# Editing a helical minibinder against a FeoA-like protein

The target is a ferrous iron transporter FeoA-like domain-containing protein from unclassified Elusimicrobiota, and the sequence used may represent just one domain of it.

Target sequence: MIISLPNLAENKTAKVIKIEGGHGIQKKLETLGIRNDVKIKKMSSSAYSGPIIVNVGQTKIAIGKGIANKIIVEVTE

Starting minibinder, 75 residues: HIEEIAQQLMEAYAKELVELAKSGASRKEVLRTYQRHVKEIEEELDKREPDASPKTKEEIVTIAMARLTDYLVNN

The predicted pose of the binder on its target:
């Protein structure tokens, strides 16, 4: 199932398959470890704040919804 | 406003993070610095708003983290 990152259910892991928005955005997200074929996990949050929190490896990164909408993932399980 | 506090906290660290990424630092170094900045934001927030609830502090930190990420992506 292929969805944008905001639509990923909390505590689910997905594989990045596409980053929309051109090479500049792709390159900058790669600096944070977010690139094609990388697995990320959407974390649950006790407070609603709008940003999406993910684990990339052992690092938590908060991603604003605008950028998160450009990250297309395939649900791995 | 929690958003204004988050913006101010983010602004203290955003330029350093972008400059590190542009200098050719590895992804590991950038992520370590991102993590360090988050911890420093948490510490400064505790000093600025000692009476804020844990939930309010978590929200401020989350917004600041997201804005730090946005700054890196856009610069």
């Amino acid at each position: 199932m292929i969805i944008s990152l905001p639509n990923l259910a909390e505590n689910k892991t997905a594989k990045v398959i596409k980053i929309e928005g051109g090479h500049g955005i792709q390159k900058k997200l790669e600096t944070l470890g977010i690139r094609n074929d990388v697995k990320i996990k959407k974390m649950s949050s006790s407070a609603y704040s709008g940003p999406i929190i993910v684990n990339v490896g052992q690092t938590k990164i908060a991603i604003g919804k605008g950028i998160a909408n450009k990250i297309i993932v395939e649900v791995t399980e | 406003h929690i958003e204004e506090i988050a913006q101010q906290l983010m602004e203290a660290y955003a330029k350093e993070l972008v400059e590190l990424a542009k200098s050719g630092a590895s992804r590991k170094e950038v992520l370590r610095t991102y993590q360090r900045h988050v911890k420093e934001i948490e510490e400064e927030l505790d000093k600025r708003e000692p009476d804020a609830s844990p939930k309010t502090k978590e929200e401020i930190v989350t917004i600041a983290m997201a804005r730090l990420t946005d700054y890196l992506v856009n610069n």

The site spans helices, strands and loops of the target. Its helical part includes I25, K28, L29, E30, T31, L32 and I67. The strands contribute I53 and the run from T59 to I63, while the loops supply R35, S46 and P51, among others.

The starting binder meets this surface with helix 2, which carries R27, V30, L31 and Y34, and with helix 3, from E58 to V73. Most contacts are side-chain packing. Binder Y34 and T69 also hydrogen-bond to the backbone of target A62.

All complexes here are computer models, and every binding outcome is a prediction drawn from them rather than a measurement. Each variant is built on the current lead, the best design so far, and compared with it.

## Helix 2, from the target's strands to its helical edge

The first variant carries V38W in helix 2 and is predicted to boost binding. Binder V38 has no steady contact with the target, whereas the tryptophan packs against target I53, K60, I61 and A62. Its broad ring probably spans a gap that valine is too short to cross. There is some trade: binder L31 loses target I61, and binder M65 loses its packing on I61 and A62. V38W is carried forward in the current lead.

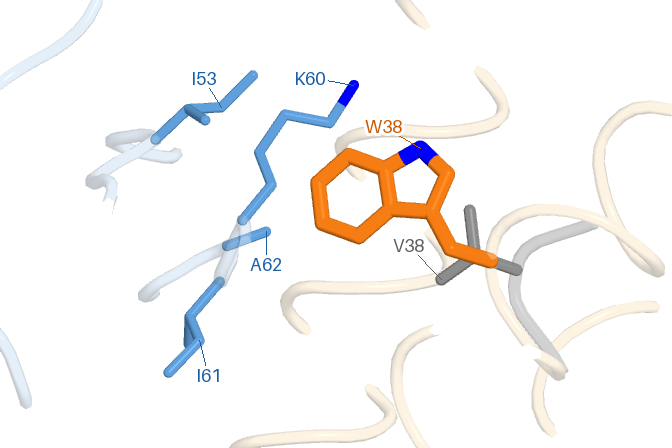
V38W beside target I53, K60, I61 and A62, with the old side chain in gray, the new one in orange and target residues in blue. Dashes in these pictures mark polar contacts in a single prediction; the text follows the consensus of the predictions, so the two can differ.

Q35L, one turn earlier in the helix, leaves predicted binding about the same. Both glutamine and leucine rest against target T59. Replacing the polar amide with a hydrocarbon brings no new partner, which may be why it gains nothing. The current lead keeps Q35.

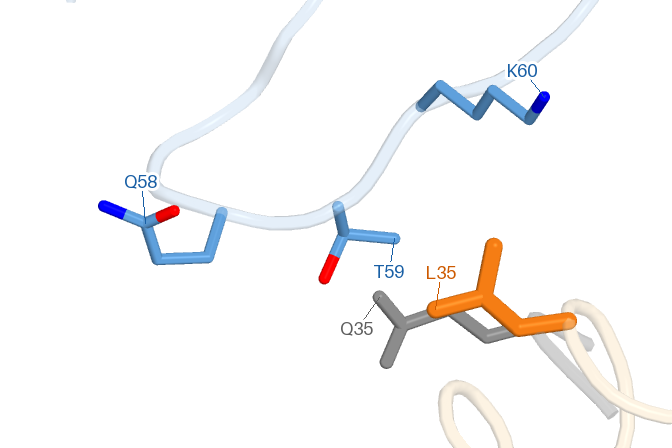
Q35L with target Q58, T59 and K60.

With R27K, also in helix 2, the models show no real change in binding. Binder R27 lies against target E30 and T31, close to the like charge of target R35. Lysine keeps that packing and adds a salt bridge to E30, but it too sits near R35. Water competes for exposed charges, so such a bridge may be worth little. R27 stays.

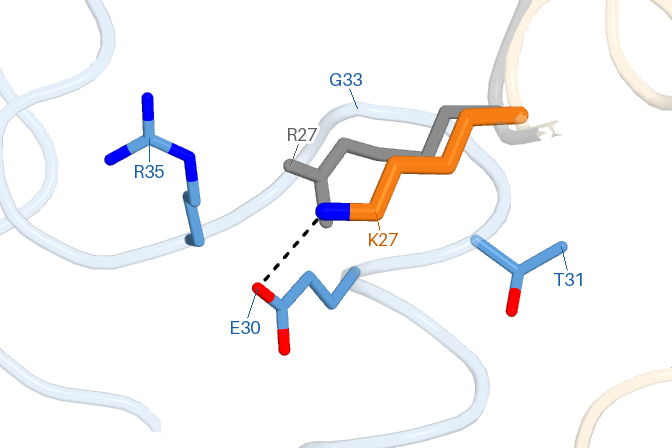
R27K with target E30, T31, G33 and R35.

## Helix 3 and the margins of the interface

D70V, in helix 3, is predicted to diminish binding. Aspartate and valine both pack against target I67, so the contacts do not explain the loss. One possibility is that valine, which branches close to the backbone, suits the helix poorly; another is that the position needs a polar group. The current lead retains D70.

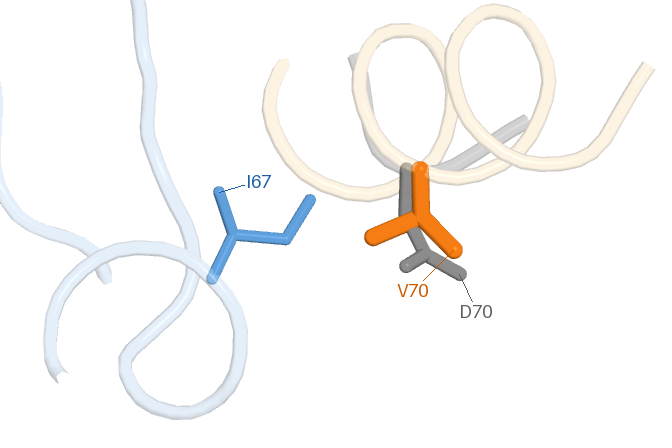
D70V with target I67.

E3L, in helix 1, has little effect on predicted binding. Neither the glutamate nor the leucine makes steady contact with the target, so the added hydrophobic surface apparently has nothing to bury itself against. The edit is not kept.

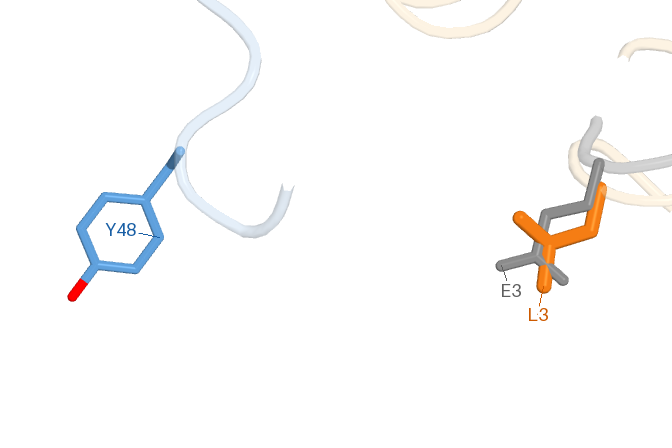
E3L with target Y48.

The next variant, E3D, is likewise predicted to leave binding about where it was. Aspartate keeps the negative charge on a shorter side chain and forms no lasting contact either. Position 3 seems to lie outside the working interface, and E3 remains.

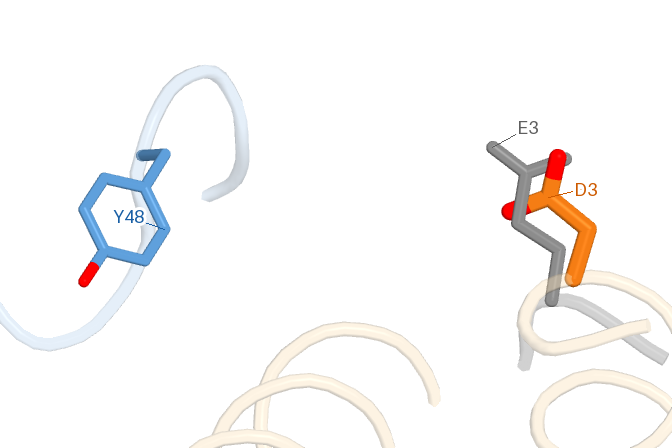
E3D with target Y48.

Back in helix 3, I63L makes no appreciable difference to predicted binding. Binder I63 packs on target P51, while leucine only grazes it, and binder T62 loses its own contact with that proline. The looser packing has no evident cost, which suggests that a close fit here matters little. I63 is retained.

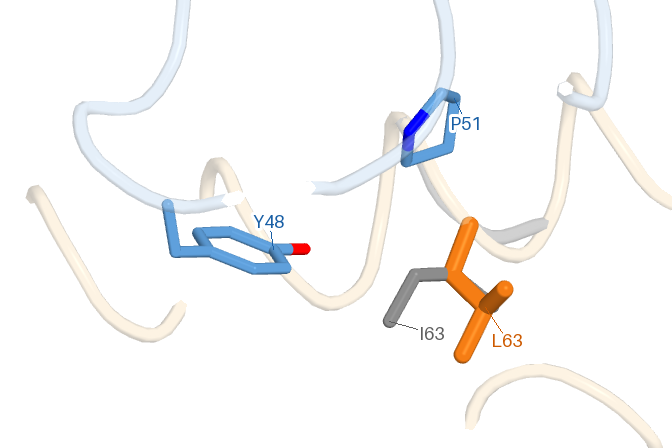
I63L with target Y48 and P51.

E3V and E58S, made together in helices 1 and 3, leave predicted binding essentially unchanged. Valine at position 3 again finds no steady partner. Binder E58 hydrogen-bonds to target S46, and the shorter serine gives up that bond without replacing it. The bond therefore looks dispensable, although E58S is not tested alone. Neither edit is carried forward.

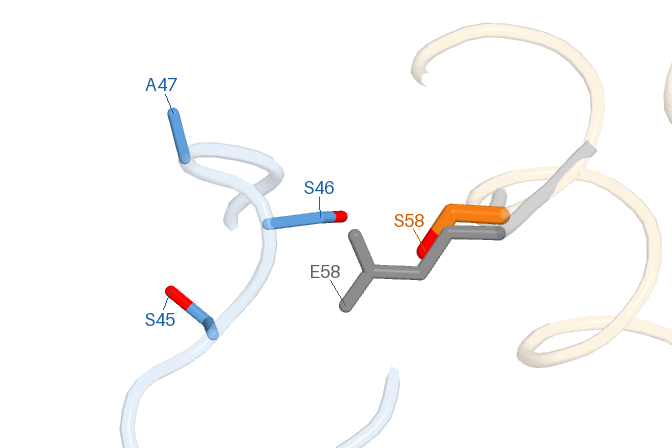
E58S with target S45, S46 and A47.

Q35E, in helix 2, is predicted neither to boost nor to diminish binding. Glutamate preserves the packing on target T59 and adds a hydrogen bond to it. That bond may simply replace one the carboxylate would otherwise make with water. The current lead still has Q35.

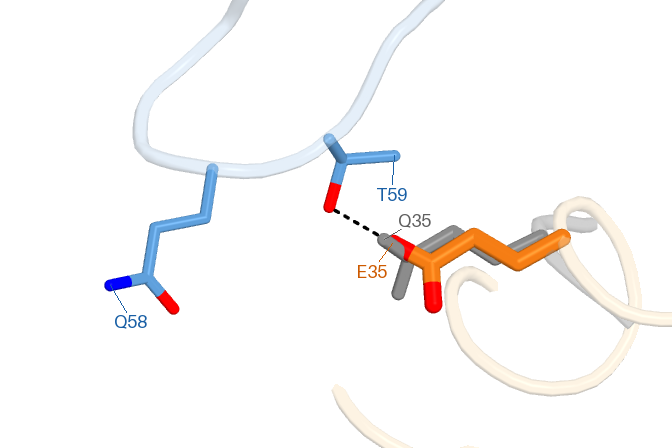
Q35E with target Q58 and T59.

For I63M, in helix 3, predicted binding holds roughly level. The flexible methionine makes only glancing contact with target P51, where isoleucine packs against it. As with leucine, the position appears to accept a differently shaped hydrophobic side chain without profiting from it. I63 stays.

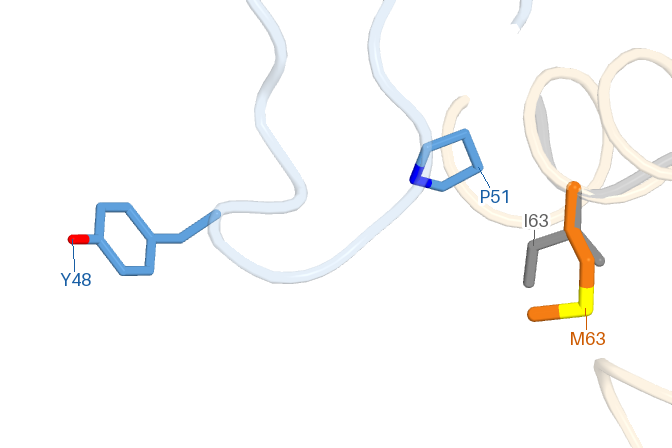
I63M with target Y48 and P51.

## Around target K28 to L32 and T59

L72F, near the end of helix 3, is predicted to boost binding. Binder L72 packs on target L32 and makes a backbone hydrogen bond to target K28. Phenylalanine keeps both and extends the packing to K28 and T31. The larger, flat ring likely covers more of this target helix, where the lysine's hydrocarbon stem and the threonine's methyl group offer nonpolar surface. L72F joins V38W in the current lead.

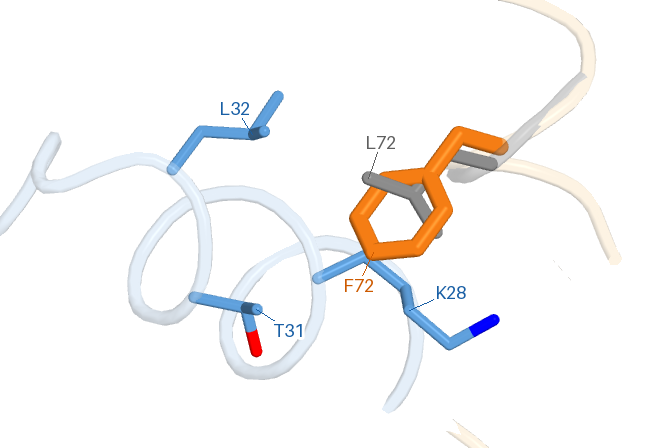
L72F with target K28, T31 and L32.

Q35E, now made in the F72 background, produces no clear shift in predicted binding. Once more the glutamate packs on target T59 and hydrogen-bonds to it, where glutamine only packs. Amide, acid and hydrocarbon side chains have all fared alike here, so the position seems indifferent to polarity. Q35 is kept.

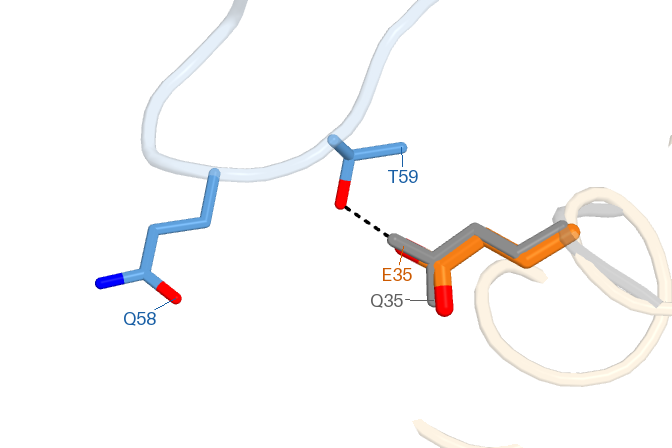
Q35E in the F72 background, with target Q58 and T59.

R27S leaves binding much the same in the models. In the current lead, binder R27 hydrogen-bonds to the backbone of target E30, packs on T31 and sits near target R35. Serine still packs on T31, bonds to the T31 backbone instead and removes the like-charge pairing. Elsewhere, binder E59 comes to rest on target A47. Since arginine, lysine and serine perform similarly, charge at position 27 probably counts for little. R27 remains.

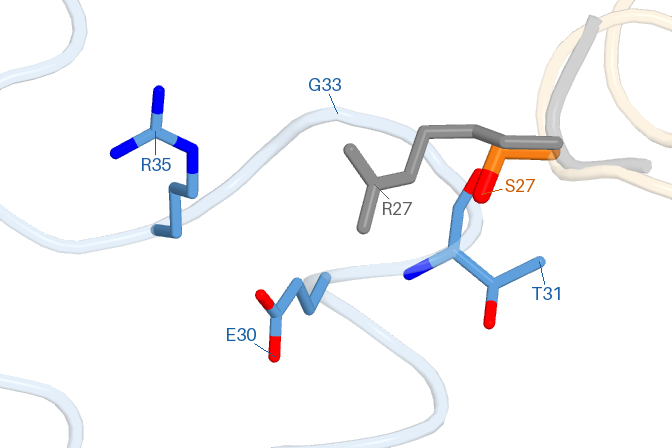
R27S with target E30, T31, G33 and R35.

## Where helices 2 and 3 meet the target's hydrophobic surface

M65Y, in helix 3, is predicted to diminish binding sharply. Binder M65 only brushes target A62, and tyrosine packs against it, so the contacts alone do not account for the drop. Binder W38 also packs on A62, and both Y34 and T69 hydrogen-bond to its backbone. A rigid ring may crowd this busy region in a way that flexible methionine avoids. The current lead keeps M65.

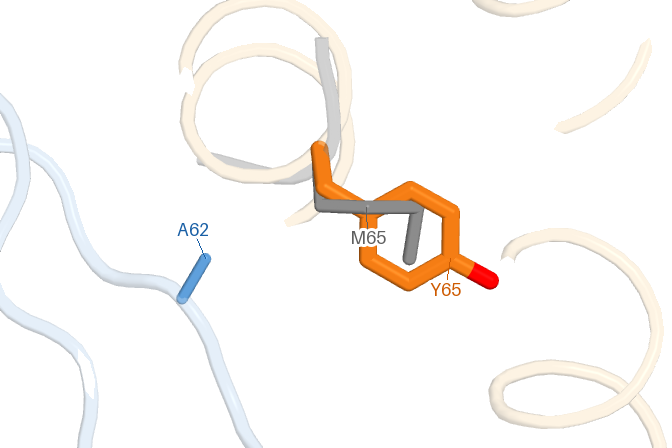
M65Y with target A62.

Together, H1M at the N-terminus and L31I in helix 2 are predicted to boost binding. Position 1 has no steady target contact with either side chain. Binder L31 packs on target L32, and isoleucine reaches both L32 and T59. In addition, binder R27 gains packing on target E30, and binder Y34 on target L32. A better seating of helix 2 is a plausible reason, but no variant separates the edits, so neither can take the credit alone. Both are carried forward.

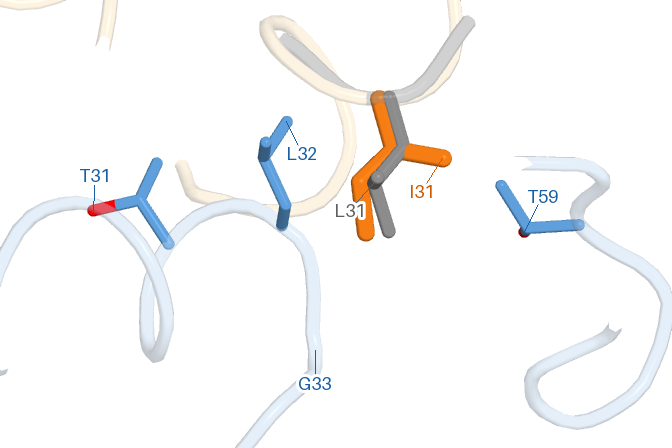
L31I with target T31, L32, G33 and T59.

Combining I31Y in helix 2 with V73Y in helix 3 is predicted to diminish binding by a wide margin. Binder Y31 keeps target L32 but loses T59. Binder V73 nestles among target I25, K28, L29 and I67; tyrosine there loses K28, keeps the others and hydrogen-bonds to target K70.

The effects spread further. Binder Q35 gains a hydrogen bond to the backbone of target K60, but binder R27 loses its packing on target E30, binder A66 parts from target I63, and binder D70 loses a hydrogen bond to the backbone of target G64. One or both rings may be too bulky and displace the helices, though the blame cannot be divided. The current lead retains I31 and V73.

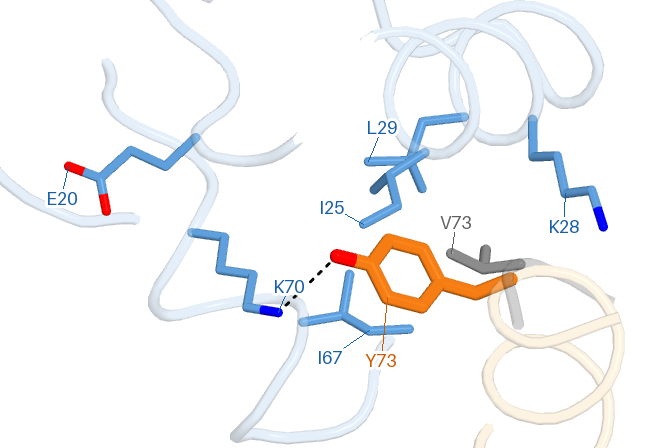
V73Y with target E20, I25, K28, L29, I67 and K70.

## The whole interface

The best design overall carries H1M, L31I, V38W and L72F. It is predicted to bind far better than the starting design, and its interface is modeled with confidence.

Final sequence: MIEEIAQQLMEAYAKELVELAKSGASRKEVIRTYQRHWKEIEEELDKREPDASPKTKEEIVTIAMARLTDYFVNN

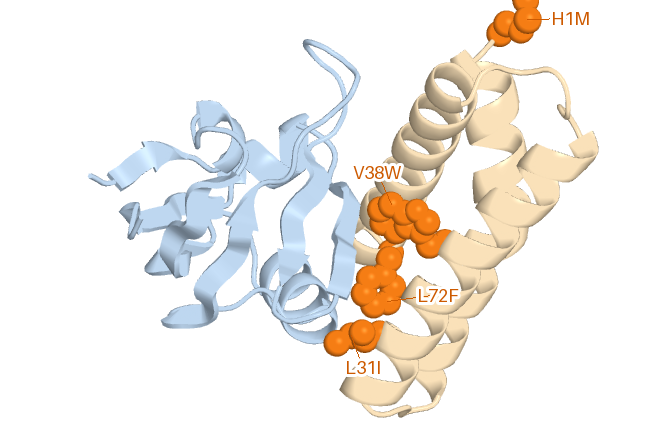
The final complex, with the target in pale blue, the binder in pale orange and the side chains that differ from the start as orange spheres.

The predictions favor hydrophobic coverage of both the target's strands and its helical surface. Binder position 38 suits a large aromatic side chain, with tryptophan lying across target K60, I61 and A62. Position 72 suits phenylalanine, which covers target K28, T31 and L32.

Compact aliphatic side chains complete the packing. Binder I31, favored in combination with M1, meets target L32 and T59, and binder V73 sits among target I25, K28, L29 and I67. The final model also holds hydrogen bonds from binder Y34 and T69 to the backbone of target A62, and from binder D70 to that of target G64. Y34 and T69 are never edited, so their importance is inferred from the structure alone.

The models argue against tyrosine at binder position 65, paired tyrosines at 31 and 73, and valine in place of D70. Positions 3, 27, 35 and 63 tolerate the substitutions tried, and a new salt bridge at 27 or hydrogen bond at 35 brings no predicted gain. What the predictions favor is added bulk where it reaches further target surface, with flexible methionine left at 65 and a polar side chain at 70.